# Side-chain replacements in a minibinder for an N-acetyltransferase domain

The binder covers a surface of an N-acetyltransferase domain-containing protein made up of several helices, their neighbouring loops and a group of strands. Hydrophobic patches there lie among both acidic and basic side chains.

Target sequence: MQHASNLTFRLAAPHEADTIRTIEFEAGQRFVSVGMTGIADAPPMELELVQRKIDAQQIIVAVETDETCVGFVMFEPQSARFYVQELDVLSSHAGQRIGAALIDQVAQLARAQQITQLILSTFREVPWNAPYYRRLGFRDIEAADLDAALIARRDAHIARGLDESKRVFMRRDLA

Starting binder sequence: MKLLYSEEYLEKEYRKYILIFRRIRGDKNLSDSEEGLSDEEIEHIKLAFKIYMEDKLFRRLKI

The two are predicted to dock like this:
């Protein structure tokens, strides 16, 4: 069984912003299979956003020995936790635990900074979303347990037109 | 943090956001101003607005 040990995980380099955007778009195509064509067809993140995140050291890439990027994770600090904003792996490399390895890299950075939690928001029923993150040790945060910052984020999602009844906040505690 | 937007644009978007907030909450008064909101409500709205403006740059919000 192949696993992520043949890959290098590192902070994204300044020139890799368009590569990251290409991975995001390609990985999003799988949403067609669950009827979410709006997500699949949406353009990738704004280039300037990706460049800003690279400069802030908030993107980790998975690269092959020839330096081909095959996946990335994007995150930001939020008080005593890291919020995971995006996680994408090329479909050609799906099923190789690359997403898990990317999340573990974020966890390593968080621990080095005394951060105790990873947090994310994702779709409840999409197989590569909440079910996947549960297998990686994330647990659902019940609506009654959302703190003020997560309530504000849910309100922002609703204002954008997301159906938050189909989404869930999840956390992974770090030891 | 700046959302890569001018202050003039942010002010206009904030007024629109207040209307969205009031509609979602079911307010009878659909003002685009902070009138009648408590300090706690305003603090919450500003936090959510900051996230809302940042989220526009992500386009997809799928993770």
């Amino acid at each position: 069984m192949q696993h992520a040990s043949n890959l290098t995980f590192r902070l994204a380099a300044p020139h890799e912003a368009d590569t990251i955007r290409t991975i995001e778009f390609e990985a999003g195509q799988r949403f067609v299979s669950v009827g979410m064509t709006g997500i699949a067809d949406a353009p990738p993140m704004e280039l300037e956003l990706v460049q800003r995140k690279i400069d802030a050291q908030q993107i980790i890439v998975a690269v092959e020995t020839d330096e081909t990027c095959v996946g990335f994770v994007m995150f930001e600090p939020q008080s005593a936790r890291f919020y995971v904003q995006e996680l994408d792996v090329l479909s050609s490399h799906a099923g190789q635990r690359i997403g898990a390895a990317l999340i573990d890299q974020v966890a390593q950075l968080a621990r080095a900074q005394q951060i105790t939690q990873l947090i994310l928001s994702t779709f409840r029923e999409v197989p590569w979303n909440a079910p996947y993150y549960r297998r990686l040790g994330f647990r659902d945060i019940e609506a009654a347990d959302l703190d003020a910052a997560l309530i504000a984020r849910r309100d922002a999602h609703i204002a954008r037109g997301l159906d938050e009844s189909k989404r869930v906040f999840m956390r992974r505690d770090l030891a | 943090m700046k959302l890569l937007y001018s202050e003039e644009y942010l002010e206009k978007e904030y007024r629109k956001y207040i209307l969205i907030f009031r509609r979602i909450r079911g307010d009878k008064n659909l003002s685009d101003s902070e009138e009648g909101l408590s300090d706690e409500e305003i603090e919450h709205i500003k936090l959510a607005f900051k996230i809302y403006m940042e989220d526009k740059l992500f386009r997809r919000l799928k993770i």

The binder has 63 residues. Both its helices rest against the target helix spanning Ala148 to Arg160, while the end of its second helix and its C-terminal tail reach the target's strands. The structures are computed, and every outcome is likewise a computational prediction of binding, not an experimental measurement. Each round modifies the baseline, the best design so far, and is compared with it; replacements always refer to the binder.

## Round 1: p.Leu47Ala and p.Ile63Val

With p.Leu47Ala and p.Ile63Val, the design ranks about level with the baseline, and neither is kept. In the second helix, alanine gives up most of leucine's contact with target Ala152. At the tail's tip, valine trades target Val84, Glu86 and Leu87 for Leu120 and Tyr133, preserving backbone hydrogen bonds to Thr122 and Asn129. The effects may be small or may cancel.

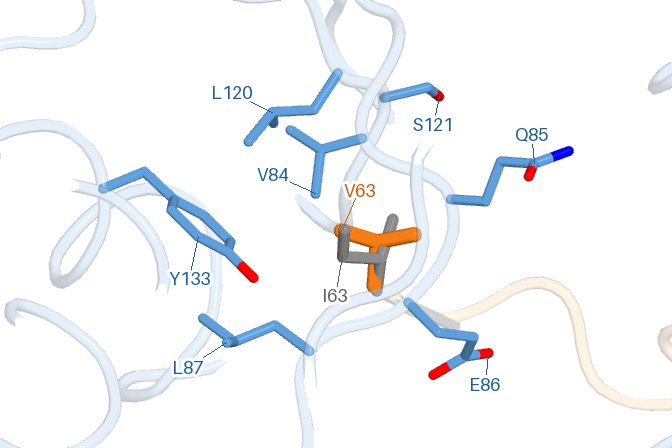
The p.Ile63Val site near target Gln85, Leu120 and Tyr133, with the old side chain gray, the new one orange and target residues blue. Each close-up shows one of several predicted models, with close polar atoms joined by dashes; the text follows the consensus of the predictions, so the two can differ.

## Round 2: p.Phe58Ile and p.Ile63Val

Pairing p.Phe58Ile with p.Ile63Val ranks higher, and both enter the baseline. Ile58, ending the second helix, keeps the ring's hydrophobic partners, target Met45, Leu49 and Met74. It leaves target Gln85 and adds a backbone hydrogen bond to Arg160. Val63 again reaches target Leu120 and Tyr133. Compact branched side chains may fit these sites well, although the gain belongs to the pair.

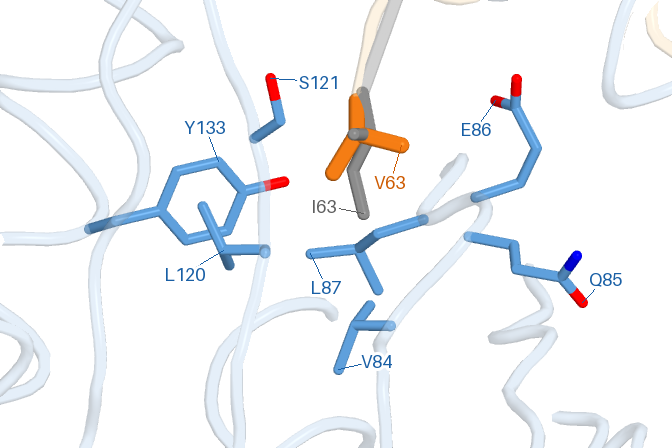
The p.Ile63Val site among target Gln85, Glu86, Leu120 and Tyr133.

## Round 3: p.Lys62Met

The tail replacement p.Lys62Met ranks lower and is dropped. Methionine still lies against target Phe31 and Ile39 and adds Gly28, but cannot reproduce lysine's salt bridges to Glu86 and Asp88. Binder Arg59 also loses its bridge to target Glu46. Despite new contacts elsewhere, the acidic site appears to need a positive partner.

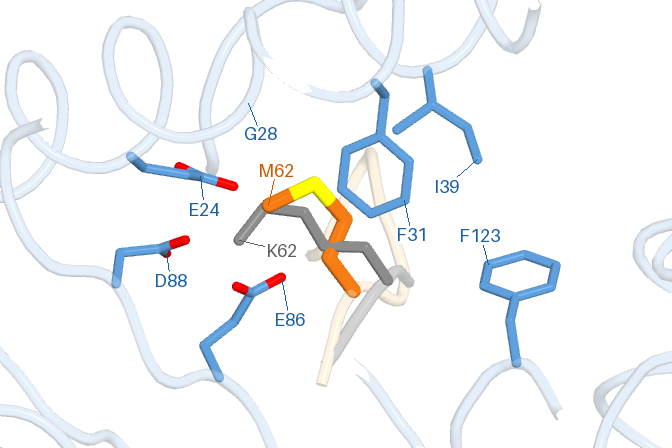
Replacement p.Lys62Met beside target Phe31, Ile39, Glu86 and Asp88.

## Round 4: p.Met1Tyr and p.Ile58Phe

Combining p.Met1Tyr with the reversion p.Ile58Phe ranks lower, so the baseline stands. Either N-terminal residue only grazes target Arg52. Phe58 retains the hydrophobic patch but exchanges target Glu86 for Gln85, and binder Val63 loses target Tyr133. This suggests that isoleucine suits position 58 better, though an effect of the tyrosine cannot be excluded.

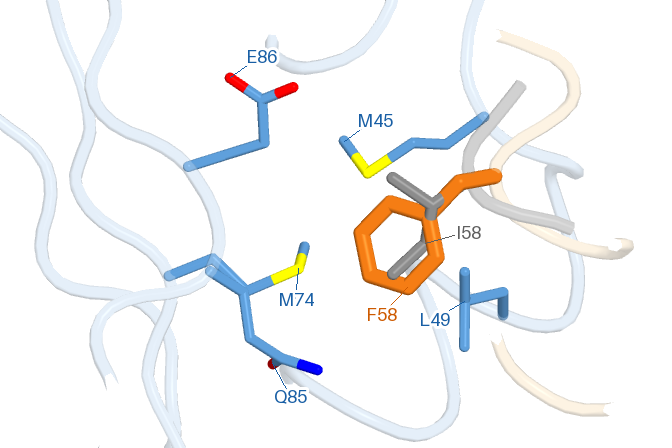
Replacement p.Ile58Phe against target Met45, Leu49 and Met74.

## Round 5: p.Arg60Lys

On its own, p.Arg60Lys ranks higher and is carried forward. This tail residue keeps hydrogen bonds to the backbone of target Ile39 and Ala42 while releasing Phe25 and Ala40. Elsewhere, binder Glu54 gains a salt bridge to target Lys53 and a hydrogen bond to Gln85, and binder Arg59 bonds to the backbone of target Pro44. The smaller cation may let its neighbours settle more favourably, even though binder Ile58 loses some contacts.

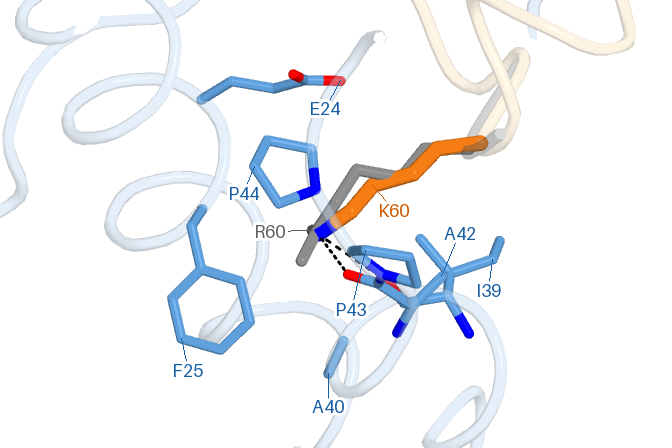
The p.Arg60Lys site with target Glu24, Phe25, Ile39, Ala40 and Ala42.

## Round 6: p.Leu57Ser and p.Arg59Leu

The variant carrying p.Leu57Ser and p.Arg59Leu ranks lower and is set aside. In the baseline, both positions hold target Glu46: Leu57 through a hydrogen bond between backbones, Arg59 through a salt bridge. Ser57 merely brushes target Met45, Leu59 finds no lasting partner, and the binder shifts. This junction of helix and tail probably anchors the pose.

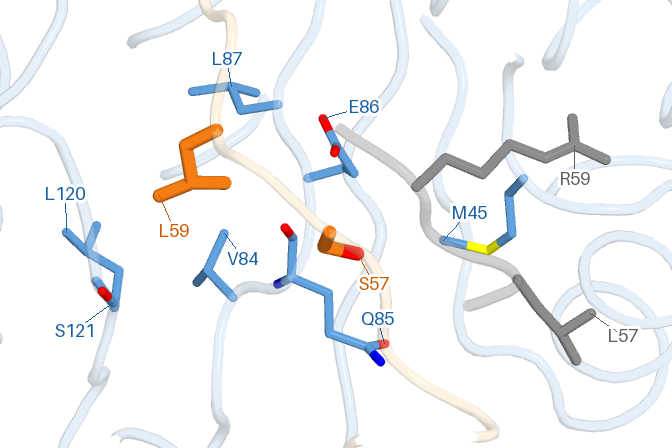
Replacements p.Leu57Ser and p.Arg59Leu near target Met45, Gln85 and Glu86, with the old binder superimposed on the new pose.

## Round 7: p.Phe21Asn and p.Lys62Ser

Together, p.Phe21Asn and p.Lys62Ser rank lower and are discarded. Neither residue at position 21, in the first helix, consistently meets the target. Ser62 touches target Phe31 but loses Ile39 and the bridges to Glu86 and Asp88. Lost charge is a plausible cause, as in round 3, although asparagine may also destabilize the helix.

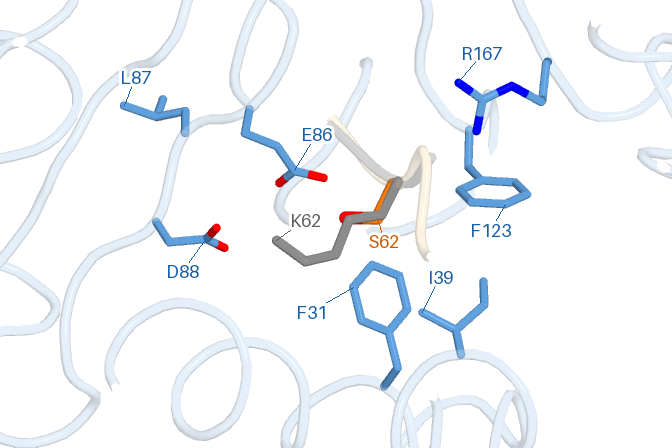
Replacement p.Lys62Ser near target Phe31, Glu86 and Asp88.

## Round 8: p.Met1Lys and p.Ile51Asp

After p.Met1Lys and p.Ile51Asp, the design ranks far lower, leaving the baseline unchanged. Lys1 gains a salt bridge to the target's Asp55. In the second helix, Ile51 covers target Ala152, Arg153 and Ala156, whereas aspartate keeps only Arg153, as a salt bridge, and approaches acidic Glu76. The new ion pairs apparently cannot repay lost hydrophobic contact and added repulsion.

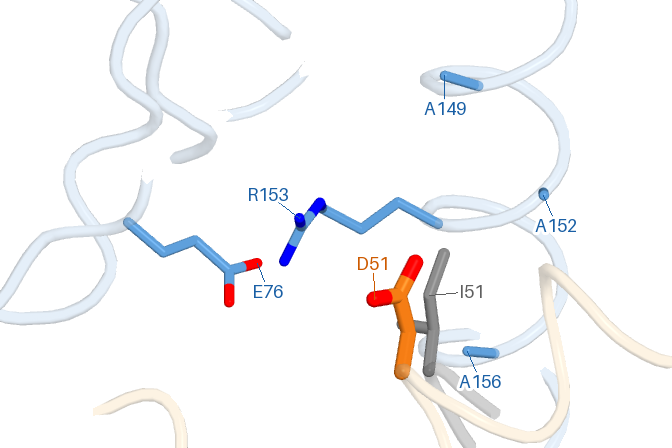
The p.Ile51Asp site with target Glu76, Ala152, Arg153 and Ala156.

## Round 9: p.Phe21Met

With p.Phe21Met, the ranking is essentially unchanged, and the replacement is not retained. The flexible methionine reaches target Asp155, where phenylalanine has no regular contact. A nonpolar side chain touching a charged residue probably offers little.

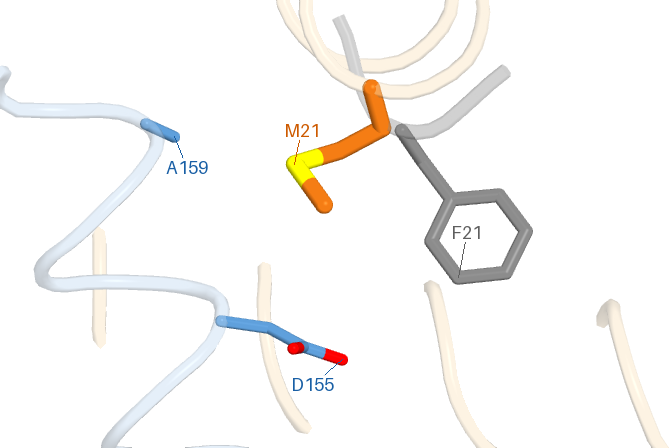
Replacement p.Phe21Met beside target Asp155 and Ala159.

## Round 10: p.Leu3Asp and p.Leu61Ile

With p.Leu3Asp and p.Leu61Ile, the design ranks higher and becomes the baseline. Near the N terminus, Asp3 turns an unengaged position into a salt bridge with target Arg52. In the tail, Ile61 exchanges target Arg160 for His157, keeping Leu162 and a backbone hydrogen bond to Arg167. Charge pairing, a better nonpolar fit or both could explain the gain.

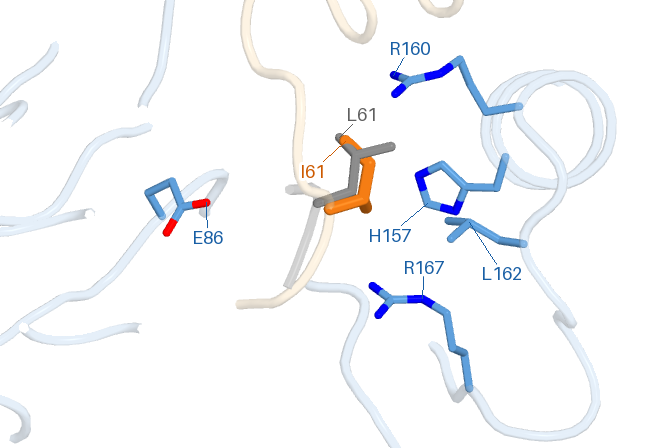
The p.Leu61Ile site among target His157, Arg160, Leu162 and Arg167.

## Round 11: p.Glu54Lys

The charge reversal p.Glu54Lys ranks far lower, and glutamate stays. From the second helix, Glu54 pairs with target Lys53 and hydrogen-bonds to Gln85, but also sits near acidic Glu76. Lysine bridges to Glu76 at the expense of those bonds, and binder Ile58 loses target Met74. Relieving an apparent repulsion seems to cost more here than it returns.

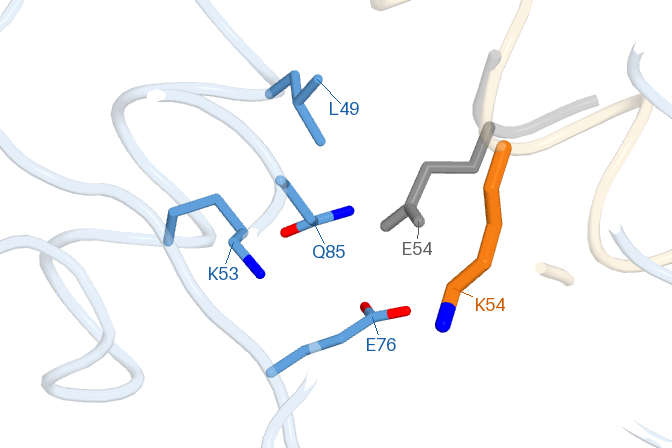
Replacement p.Glu54Lys with target Lys53, Glu76 and Gln85.

## Round 12: p.Glu54Ile and p.Arg59Glu

Introducing p.Glu54Ile with p.Arg59Glu ranks far lower; neither is kept. Ile54 touches target Leu49 but cannot make glutamate's polar bonds. Glu59 remains against target Pro43, yet confronts Glu46 with a like charge where arginine forms a salt bridge. Each replacement removes an ion pair, so both may contribute.

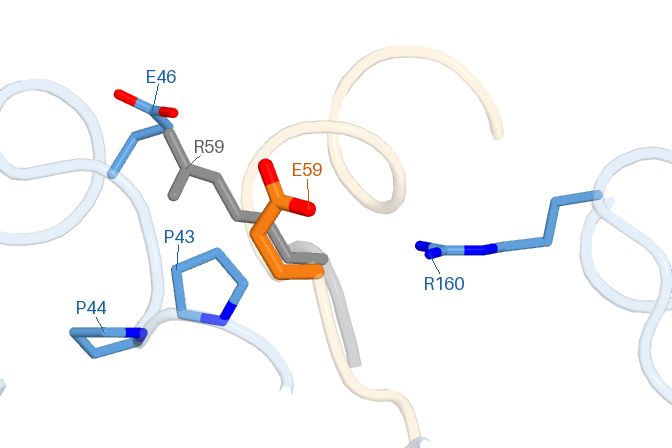
The p.Arg59Glu site beside target Pro43, Glu46 and Arg160.

## Round 13: p.Ile61Trp

The p.Ile61Trp variant ranks far lower and is rejected. Tryptophan retains target Leu162 but loses His157 and the backbone bond to Arg167. Binder Val63 also loses target Leu120 and its backbone bonds to Asn129 and Tyr133, suggesting that the bulky ring unseats the end of the tail.

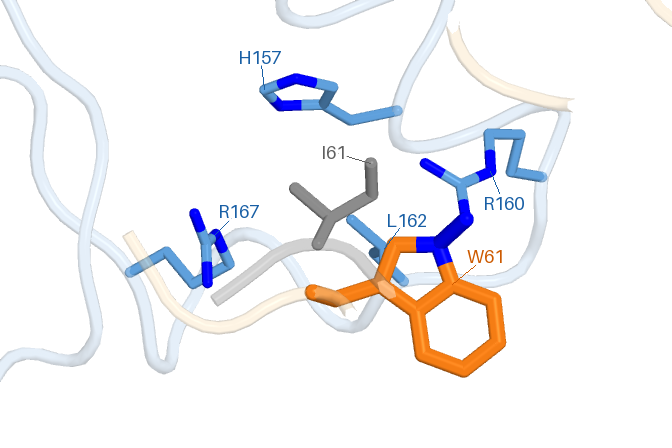
Replacement p.Ile61Trp among target His157, Leu162 and Arg167.

## Round 14: p.Asp3Trp and p.Asp55Trp

A design bearing p.Asp3Trp and p.Asp55Trp ranks far lower, so both aspartates remain. Trp3 spreads over target Glu48, Leu49 and Arg52 without the salt bridge. In the second helix, Trp55 contacts target His157 and Arg160 but forfeits the backbone bond to Arg160, as does binder Arg59. Added surface apparently substitutes poorly for these polar interactions.

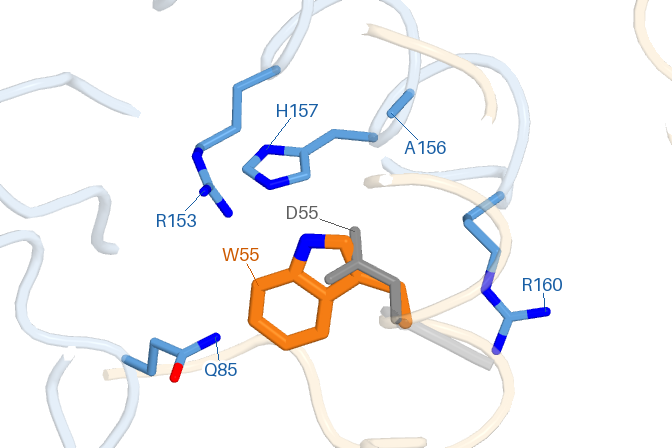
The p.Asp55Trp site near target Arg153, His157 and Arg160.

## Round 15: p.Ala48Leu and p.Glu54Asp

The combination of p.Ala48Leu and p.Glu54Asp ranks far lower and is dropped. The variant cannot be placed reliably on the target, so its contacts offer no explanation. Leucine might crowd target Ala152, where Ala48 rests, or aspartate might fall short of target Lys53 and Gln85, but both ideas are conjecture.

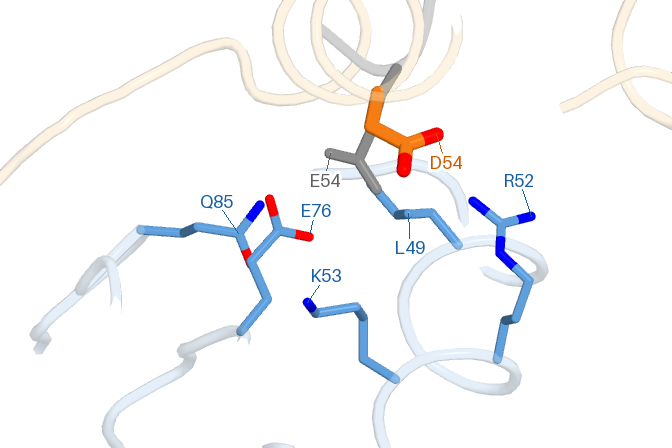
Replacement p.Glu54Asp with target Lys53, Glu76 and Gln85.

## Round 16: p.Lys60Gln

With p.Lys60Gln, the design ranks alongside the baseline, which keeps its lysine. Glutamine lies against target Ile39 and Ala42 without lysine's hydrogen bonds to their backbone, while binder Lys62 swaps a bridge with target Asp88 for one with Glu24. Positive charge at position 60 therefore seems dispensable.

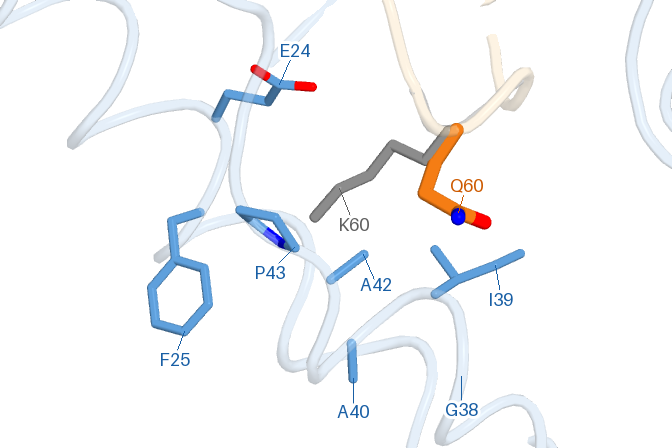
The p.Lys60Gln site near target Glu24, Ile39 and Ala42.

## Round 17: p.Ile51Gln and p.Lys60Gln

When p.Ile51Gln accompanies p.Lys60Gln, the design ranks far lower and is not adopted. Its placement is too uncertain for new contacts to be read. Because p.Lys60Gln alone is neutral, the comparison implicates position 51, where a polar amide probably cannot replace isoleucine's fit against target Ala152, Arg153 and Ala156.

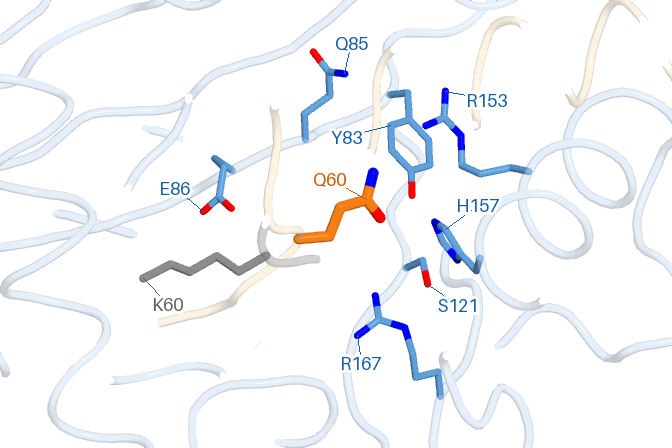
Replacement p.Lys60Gln with target Gln85, Glu86, His157 and Arg167, the variant superimposed on the earlier design's pose.

## Round 18: p.Leu57Glu and p.Lys62His

The pair p.Leu57Glu and p.Lys62His ranks far lower, and the baseline holds. Glu57 loses the backbone bond to target Glu46 and bridges to Arg52, which no longer pairs with binder Asp3. His62 abandons target Phe31, Glu86 and Asp88 for backbone bonds to Thr122 and Asn129. The tail appears to be rearranged, though neither replacement is tested alone.

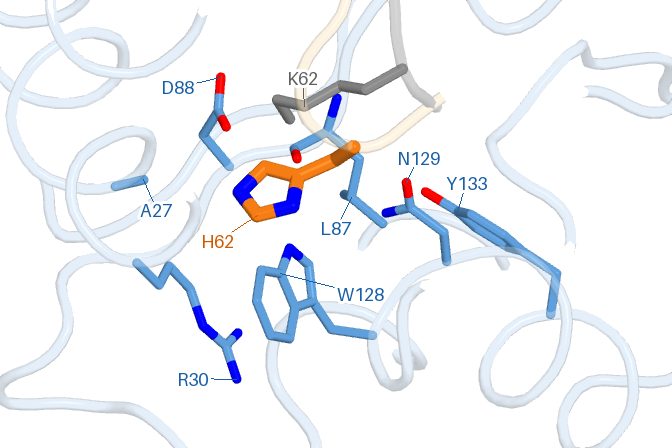
Replacement p.Lys62His near target Asp88, Trp128 and Asn129, with the old binder superimposed on the new pose.

## The resulting design

The best design is that of round 10, which ranks far higher than the start and has a confidently predicted interface. It carries p.Leu3Asp, p.Phe58Ile, p.Arg60Lys, p.Leu61Ile and p.Ile63Val.

Final binder sequence: MKDLYSEEYLEKEYRKYILIFRRIRGDKNLSDSEEGLSDEEIEHIKLAFKIYMEDKLIRKIKV

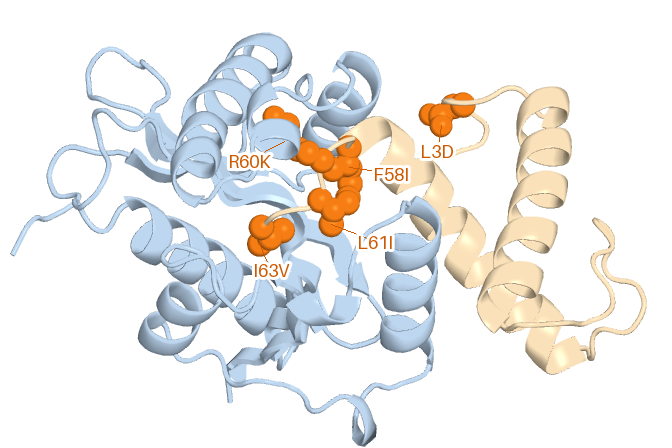
The whole final complex, with the target pale blue, the binder pale orange and side chains that differ from the start as orange spheres.

## What this target wants from a binder

The predictions favour an interface carried by the binder's second helix and tail, with moderately sized aliphatic side chains at its nonpolar sites. Ile51 belongs against target Ala152 and Ala156, and Leu57 and Ile58 at the patch formed by target Met45, Leu49 and Met74. Ile61 sits beside target His157 and Leu162, and Val63 beside target Leu120 and Tyr133.

Around these, the predictions favour matched charges: binder Glu54 for target Lys53, binder Arg59 for target Glu46, binder Lys62 for target Glu86 and Asp88, and possibly binder Asp3 for target Arg52. At binder position 60, lysine ranks above arginine, and glutamine serves about as well as lysine.

The changes to avoid are polar residues at position 51, loss of the charges at 54 and 62, and tryptophan at 61. Paired replacements also argue, less directly, against polar residues at 57, removing Arg59, and tryptophans at 3 and 55. A new contact tends not to improve predicted binding when it displaces an established salt bridge or backbone hydrogen bond.